Engineer: The surface this nanobody covers, on a phosphopantetheine-binding protein from Bacillales, is a helix face and an adjoining loop, where hydrophobic side chains mix with acidic ones.

The target sequence is: MLTEKMMIDTVQKICGDKEATLETRFQELDMDSTNVIEILVELEIALNIDILDDSLNLDNFSTLKDAFDYISRIVAKTGR

The starting nanobody is: QVQLQESGGGLVQAGGSLRLSCAASGTLFNVVKMGWYRQAPGKEREFVATIYSGGGTRYADSVKGRFTISRDNAKNTVYLQMNSLKPEDTAVYYCAVSKLHRDGTIRLSDYWGQGTQVTVSS

Folding the sequences together gives this model.
């Protein structure tokens, strides 16, 4: 199950423990598309689901909440 | 743009082992993960295992503990070591990649090559 804590902890692992909430923009953490992909990979592994195979459009991810909401929908569809 | 060639399949008795190879060539810098899928007659293609560019791995529950995915970056080749094989593992095994495309999307390759047949007899 994806939680806000899991999302924020994963992001902080990659951005070096900068302060973040779900309302934080990835740009505010100096993250590019590579960093966002790293976050998604870590979550895909932790949740043991396919996030990256569903034609994910990275341009739709401005805030951490955008990613959180997207992944939460996938988790709900898989019954995980 | 990415070209994949599977090999290493064959006929093996239950309890045996096989090692599959997937050689990748072409444009590889945008590859996020490489993995194995399988399809048995009359069934949908299913996920088996994947390895990420950063080294992480993921396995389907049905193969966890028996199969190991690994990568040789120098050869751009991914391996699937399959131990303790069961008749239920009989399938055509396909290698596939997910990559970041220029339009900003990440998606699984549409690769539908011949794959490599694994047949496990009882």

How do they meet?

Analyst: Every structure and binding outcome here is a computational prediction, with no laboratory measurement behind it. Numbering runs sequentially along each chain, without an antibody scheme. The binder's K33 in CDR1 and R58 in CDR2 form salt bridges with target acids, including E44 and D50. Its Y52 lies against the target helix, while CDR3 follows the target from L52 to L58.

Engineer: Each mutant builds on the best design so far, the incumbent. What happens with S98T and R102E?

Analyst: This mutant is predicted to bind better and becomes the incumbent. In CDR3, T98 keeps serine's hydrogen bond to target D53 and adds contact with target L52, plausibly through its extra methyl group. Position 102 has no lasting contact either way, and binder R58 loses its salt bridge to E44. Neither mutation can take sole credit.

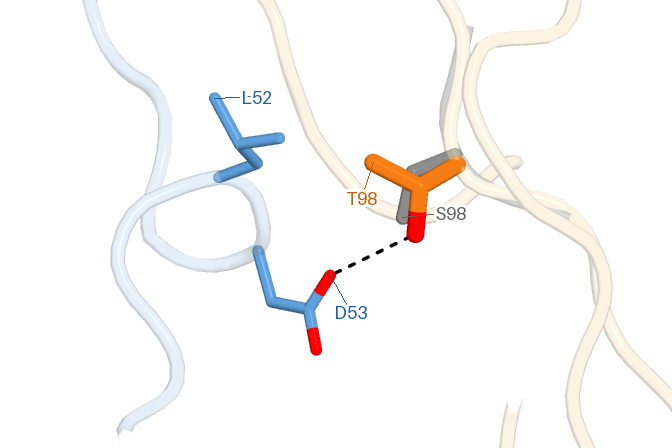
S98T beside target L52 and D53, with the old side chain gray, the new one orange and target residues blue. In every panel, a dashed line is a polar contact in that particular model; some don't hold up in repeat predictions, and the text doesn't count them.

Engineer: What about R58Y with L108N?

Analyst: That is a large predicted loss. In the incumbent, R58 lies along target E44, I45, N48 and I49, hydrogen-bonds to N48 and the I49 backbone, and pairs with D50, while L108 in CDR3 rests against target D53. The mutant cannot be placed reliably, so blaming the missing charge or hydrophobic bulk is only inference.

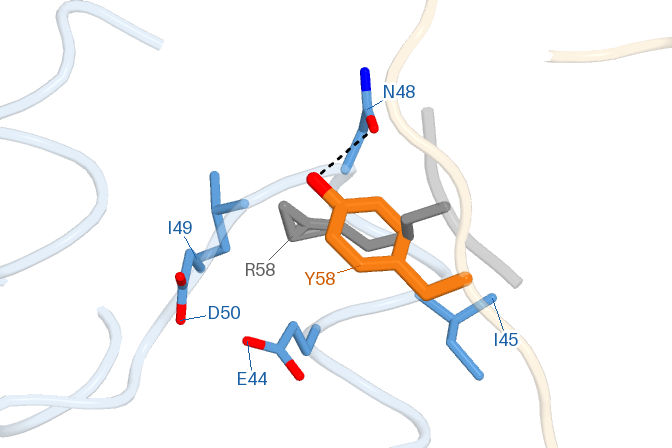
R58Y with target E44, I45, N48, I49 and D50.

Engineer: And H101R with S109A, both in CDR3?

Analyst: The modelled interface improves, and both are carried forward. Position 101 makes no persistent contact before or after, and A109 only grazes target D54, so local contacts do not explain the gain. The binder settles differently: K33 trades its D53 salt bridge for contact with L52 and a hydrogen bond to that backbone, framework Y37 hydrogen-bonds to D50, and T98 lets go of L52 and D53.

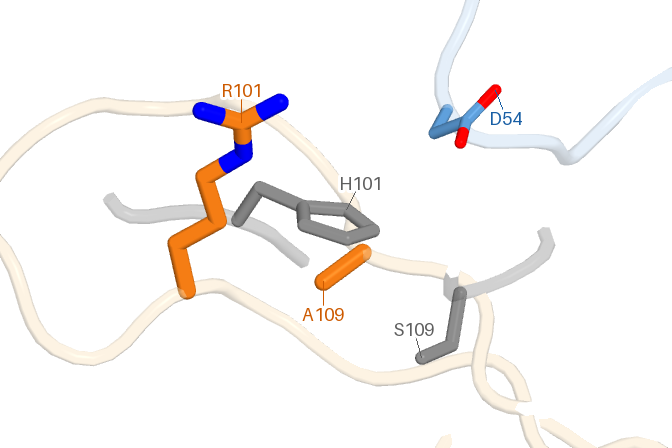
S109A and H101R with target D54, the old binder overlaid on the new pose.

Engineer: How do R58S and Y59R fare?

Analyst: They are predicted to weaken binding greatly. Of the binder arginine's network along target E44 to D50, serine keeps only a hydrogen bond to N48. Next door, the backbone hydrogen bond from Y59 to N48 fades to a glancing contact. A positive charge one position along apparently cannot substitute.

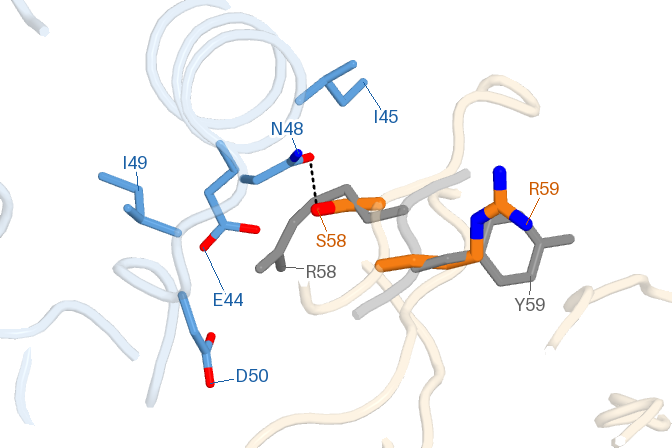
R58S and Y59R with target E44, I45, N48, I49 and D50.

Engineer: What do Y52G and L108Y do?

Analyst: The mutant is predicted to bind far worse, with no dependable placement. Glycine removes the CDR2 ring that covers target V41, E44 and I45, along with its hydrogen bond to E44. Tyrosine may also be too bulky where L108 now nestles against target L52 and D53.

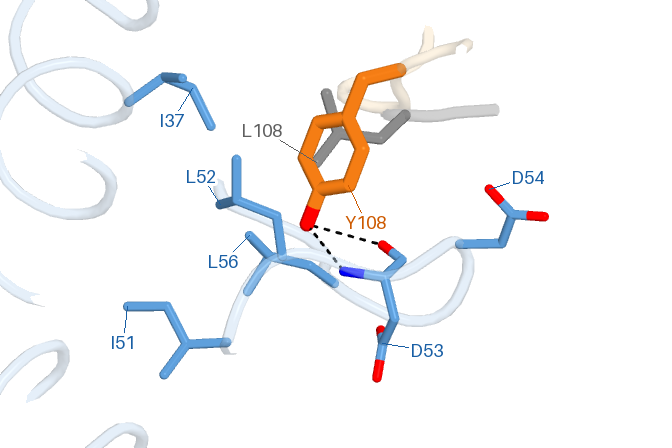
L108Y among target I37, I51, L52, D53, D54 and L56.

Engineer: What about F29S with A109S?

Analyst: Predicted binding is essentially unchanged, so the incumbent stays. Position 29 in CDR1 has no sustained target contact with either side chain, and the restored serine at 109 brushes target D54 just as alanine does. Both sites seem tolerant.

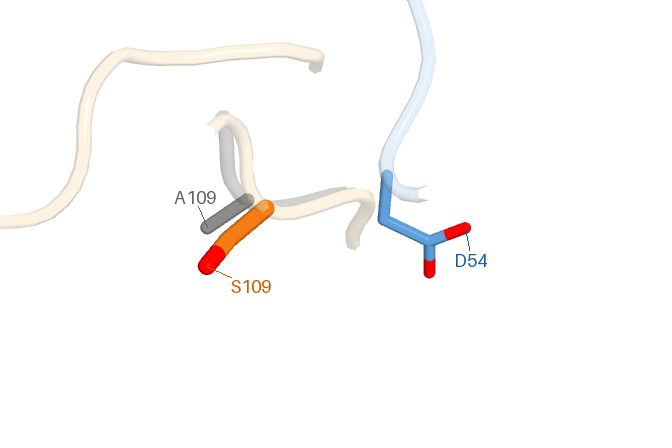
A109S beside target D54.

Engineer: And Y52L with L108R?

Analyst: The modelled interface deteriorates sharply. Leucine at binder position 52 keeps target V41 but gives up I45 and E44, having neither tyrosine's reach nor its hydroxyl. R108 abandons target L52 and D53 for a salt bridge with D50. The binder moves, and its Y37 loses hold of D50, so the new charge pair may disturb an already occupied site.

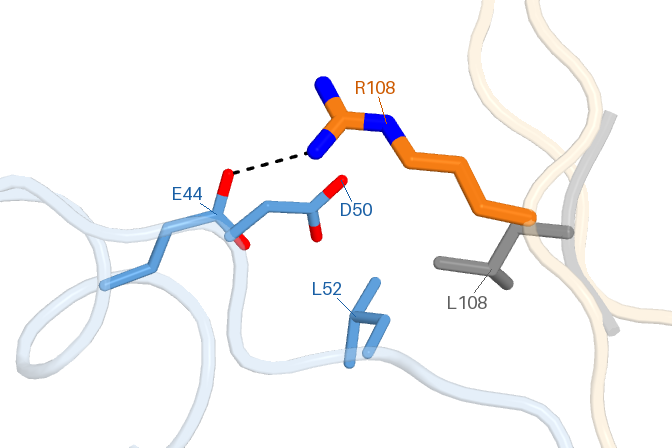
L108R with target E44, D50 and L52, the old binder overlaid on the new pose.

Engineer: How about G56I and L108K?

Analyst: Together they give a large predicted loss. In CDR2, I56 presses against target I45, which glycine only skims. K108 leaves target L52 and D53 to pair with D50, and binder K33 loses its L52 contacts. Although I106 gains packing, the result suggests that an extra salt bridge is a poor trade for this leucine.

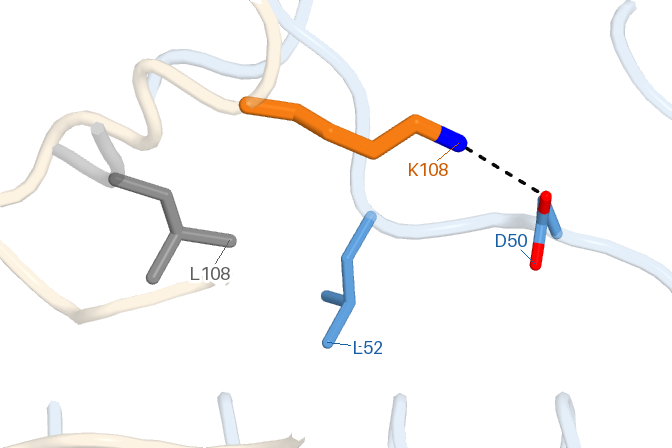
L108K with target D50 and L52, the old binder overlaid on the new pose.

Engineer: What comes of I106L and R107Y?

Analyst: Predicted binding holds level, and neither is kept. At the CDR3 end of the site, L106 retains target L58 and D59, loses S33 and gains a backbone hydrogen bond with L58. Y107 lies against target N57 as arginine does, adding a hydrogen bond, and binder L108 makes a backbone bond with L56. These additions bring no clear net benefit.

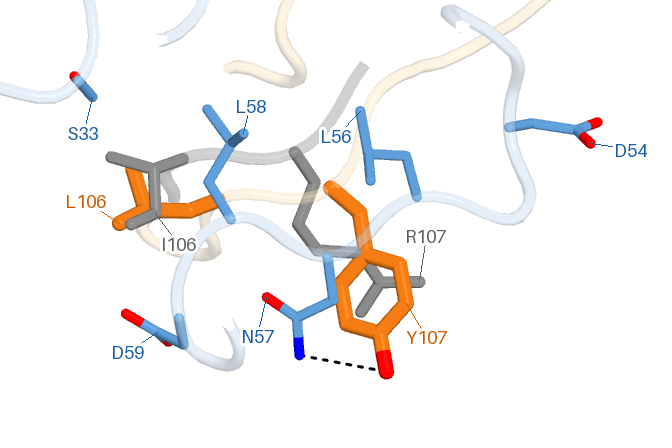
I106L and R107Y with target S33, D54, L56, N57, L58 and D59.

Engineer: And R58F with L100P?

Analyst: This pair is predicted to bind much worse, and its position on the target is uncertain. Phenylalanine cannot supply arginine's side-chain hydrogen bonds or its salt bridge to target D50. Proline replaces a leucine that touches target I37 and could also distort CDR3.

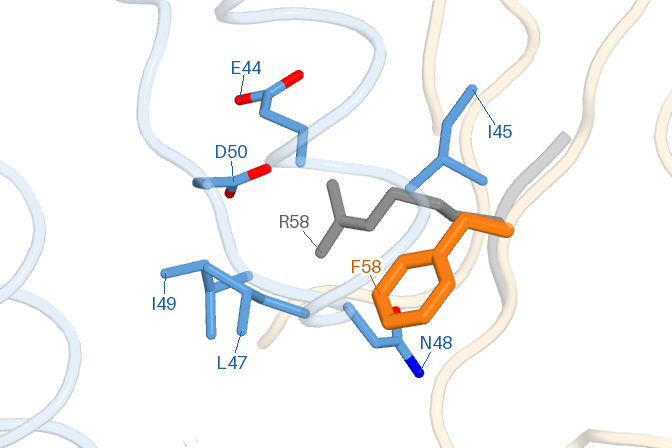
R58F with target E44, I45 and L47 through D50, the mutant overlaid on the incumbent's pose.

Engineer: What about K33N with R58S?

Analyst: A steep predicted loss follows, with no trustworthy pose. Binder K33 bridges target E44 and D50, and R58 also pairs with D50. Short, neutral replacements probably leave these acids without adequate partners.

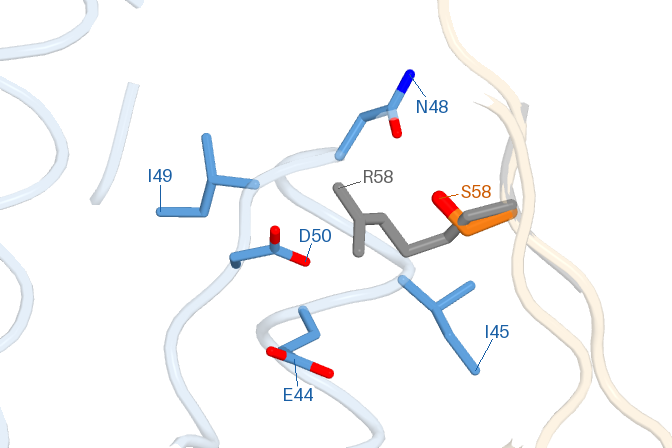
R58S with target E44, I45, N48, I49 and D50, the mutant overlaid on the incumbent's pose.

Engineer: How do G56D and A109G compare?

Analyst: The prediction is about even, leaving the incumbent in place. D56 gains contact with target I45 but sits near the like-charged E42, and binder R58 loses I45 and its bond to the I49 backbone. These effects may offset one another. G109 still just grazes target D54.

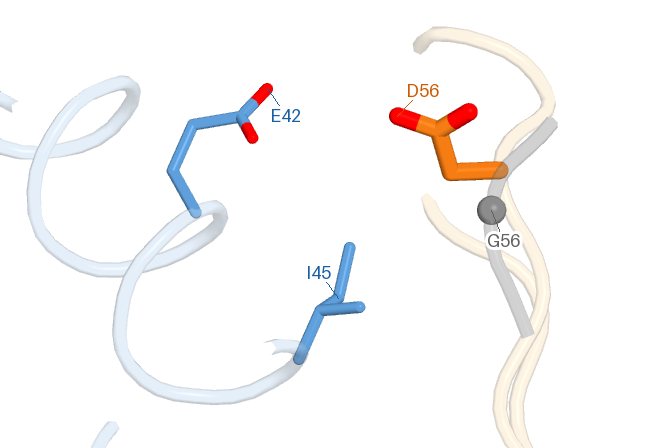
G56D beside target E42 and I45.

Engineer: What if R58Y comes with Y59L?

Analyst: The modelled interface deteriorates badly. Y58 still hydrogen-bonds to the backbone of target N48 and I49 and touches D50, but the salt bridge and the E44 and I45 contacts disappear. L59 only brushes N48. New contacts from framework F47 and D61 do not compensate, which suggests that filling arginine's space is insufficient.

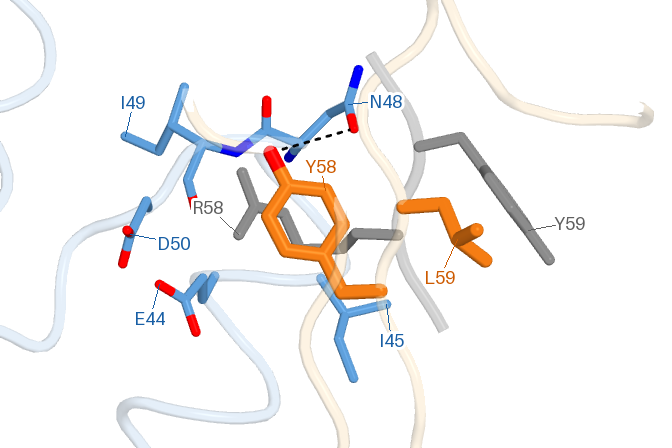
R58Y and Y59L with target E44, I45, N48, I49 and D50.

Engineer: And R58Q with D110H?

Analyst: They are predicted to weaken binding substantially. Glutamine is polar but shorter and uncharged, and merely skims target E44, I45, N48 and I49. In CDR3, H110 keeps contact with target D53 and D54 while removing aspartate's like-charge pairing with D54. Any relief seems outweighed, and binder K33 also loses target L52.

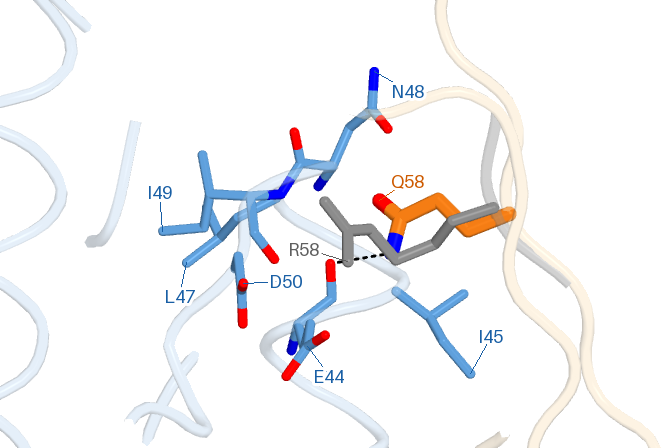
R58Q with target E44, I45 and L47 through D50.

Engineer: What about V32P with R58G?

Analyst: That mutant is predicted to bind far worse and has no convincing placement. Glycine removes the whole side chain spanning target E44 to D50. Proline replaces a valine resting on target I37 and might reshape CDR1, so either could contribute.

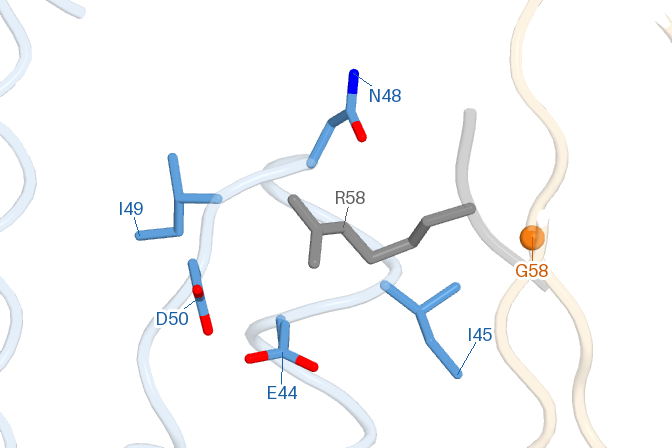
R58G with target E44, I45, N48, I49 and D50.

Engineer: And Y59V with L108D?

Analyst: The predicted loss is large. V59 lacks the backbone hydrogen bond to target N48. D108 keeps D53 but loses target L52 and brings a negative charge near D50, while binder K33 also releases L52. Since neutral, positive and negative replacements at 108 all accompany losses, leucine's shape and hydrophobicity probably matter more than charge.

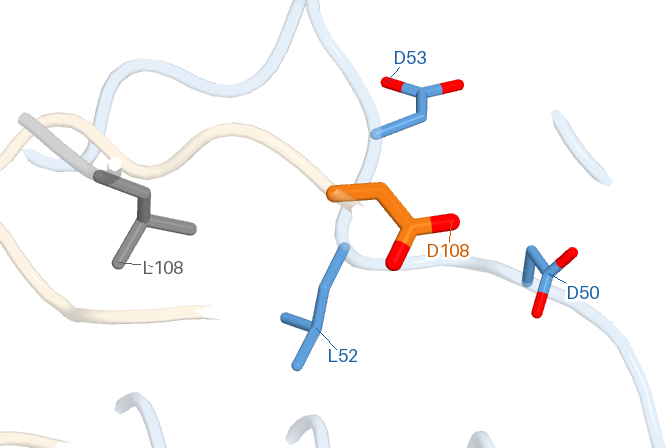
L108D with target D50, L52 and D53, the old binder overlaid on the new pose.

Engineer: Which design comes out best overall?

Analyst: The one carrying S98T, H101R, R102E and S109A, which has a confidently modelled interface and is predicted to bind far better than the start.

Its sequence is: QVQLQESGGGLVQAGGSLRLSCAASGTLFNVVKMGWYRQAPGKEREFVATIYSGGGTRYADSVKGRFTISRDNAKNTVYLQMNSLKPEDTAVYYCAVTKLREDGTIRLADYWGQGTQVTVSS

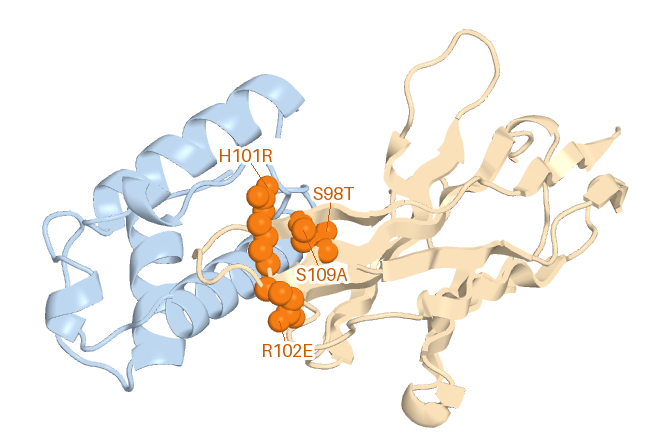
The final complex, with the target pale blue, the binder pale orange and side chains that differ from the start as orange spheres.

Engineer: So what does this target want from a binder?

Analyst: The predictions favor long, positive side chains facing its acids: binder K33 between target E44 and D50, and R58 stretching from the helix to D50. They also favor leucine at 108 against target L52 and D53, and tyrosine at 52 over V41, E44 and I45. The evidence is most consistent for R58 and L108, though mutations always come in pairs, and K33 and Y52 change only alongside one of those two.

In the model, binder V32 and L100 cover target I37, Y37 hydrogen-bonds to D50, and the Y59 backbone holds N48. Positions 29 and 109 look permissive, and 106 and 107 accept leucine and tyrosine together. The predictions argue against shortening or neutralizing R58, putting charged, polar or aromatic residues at 108, and trading established packing for an extra salt bridge.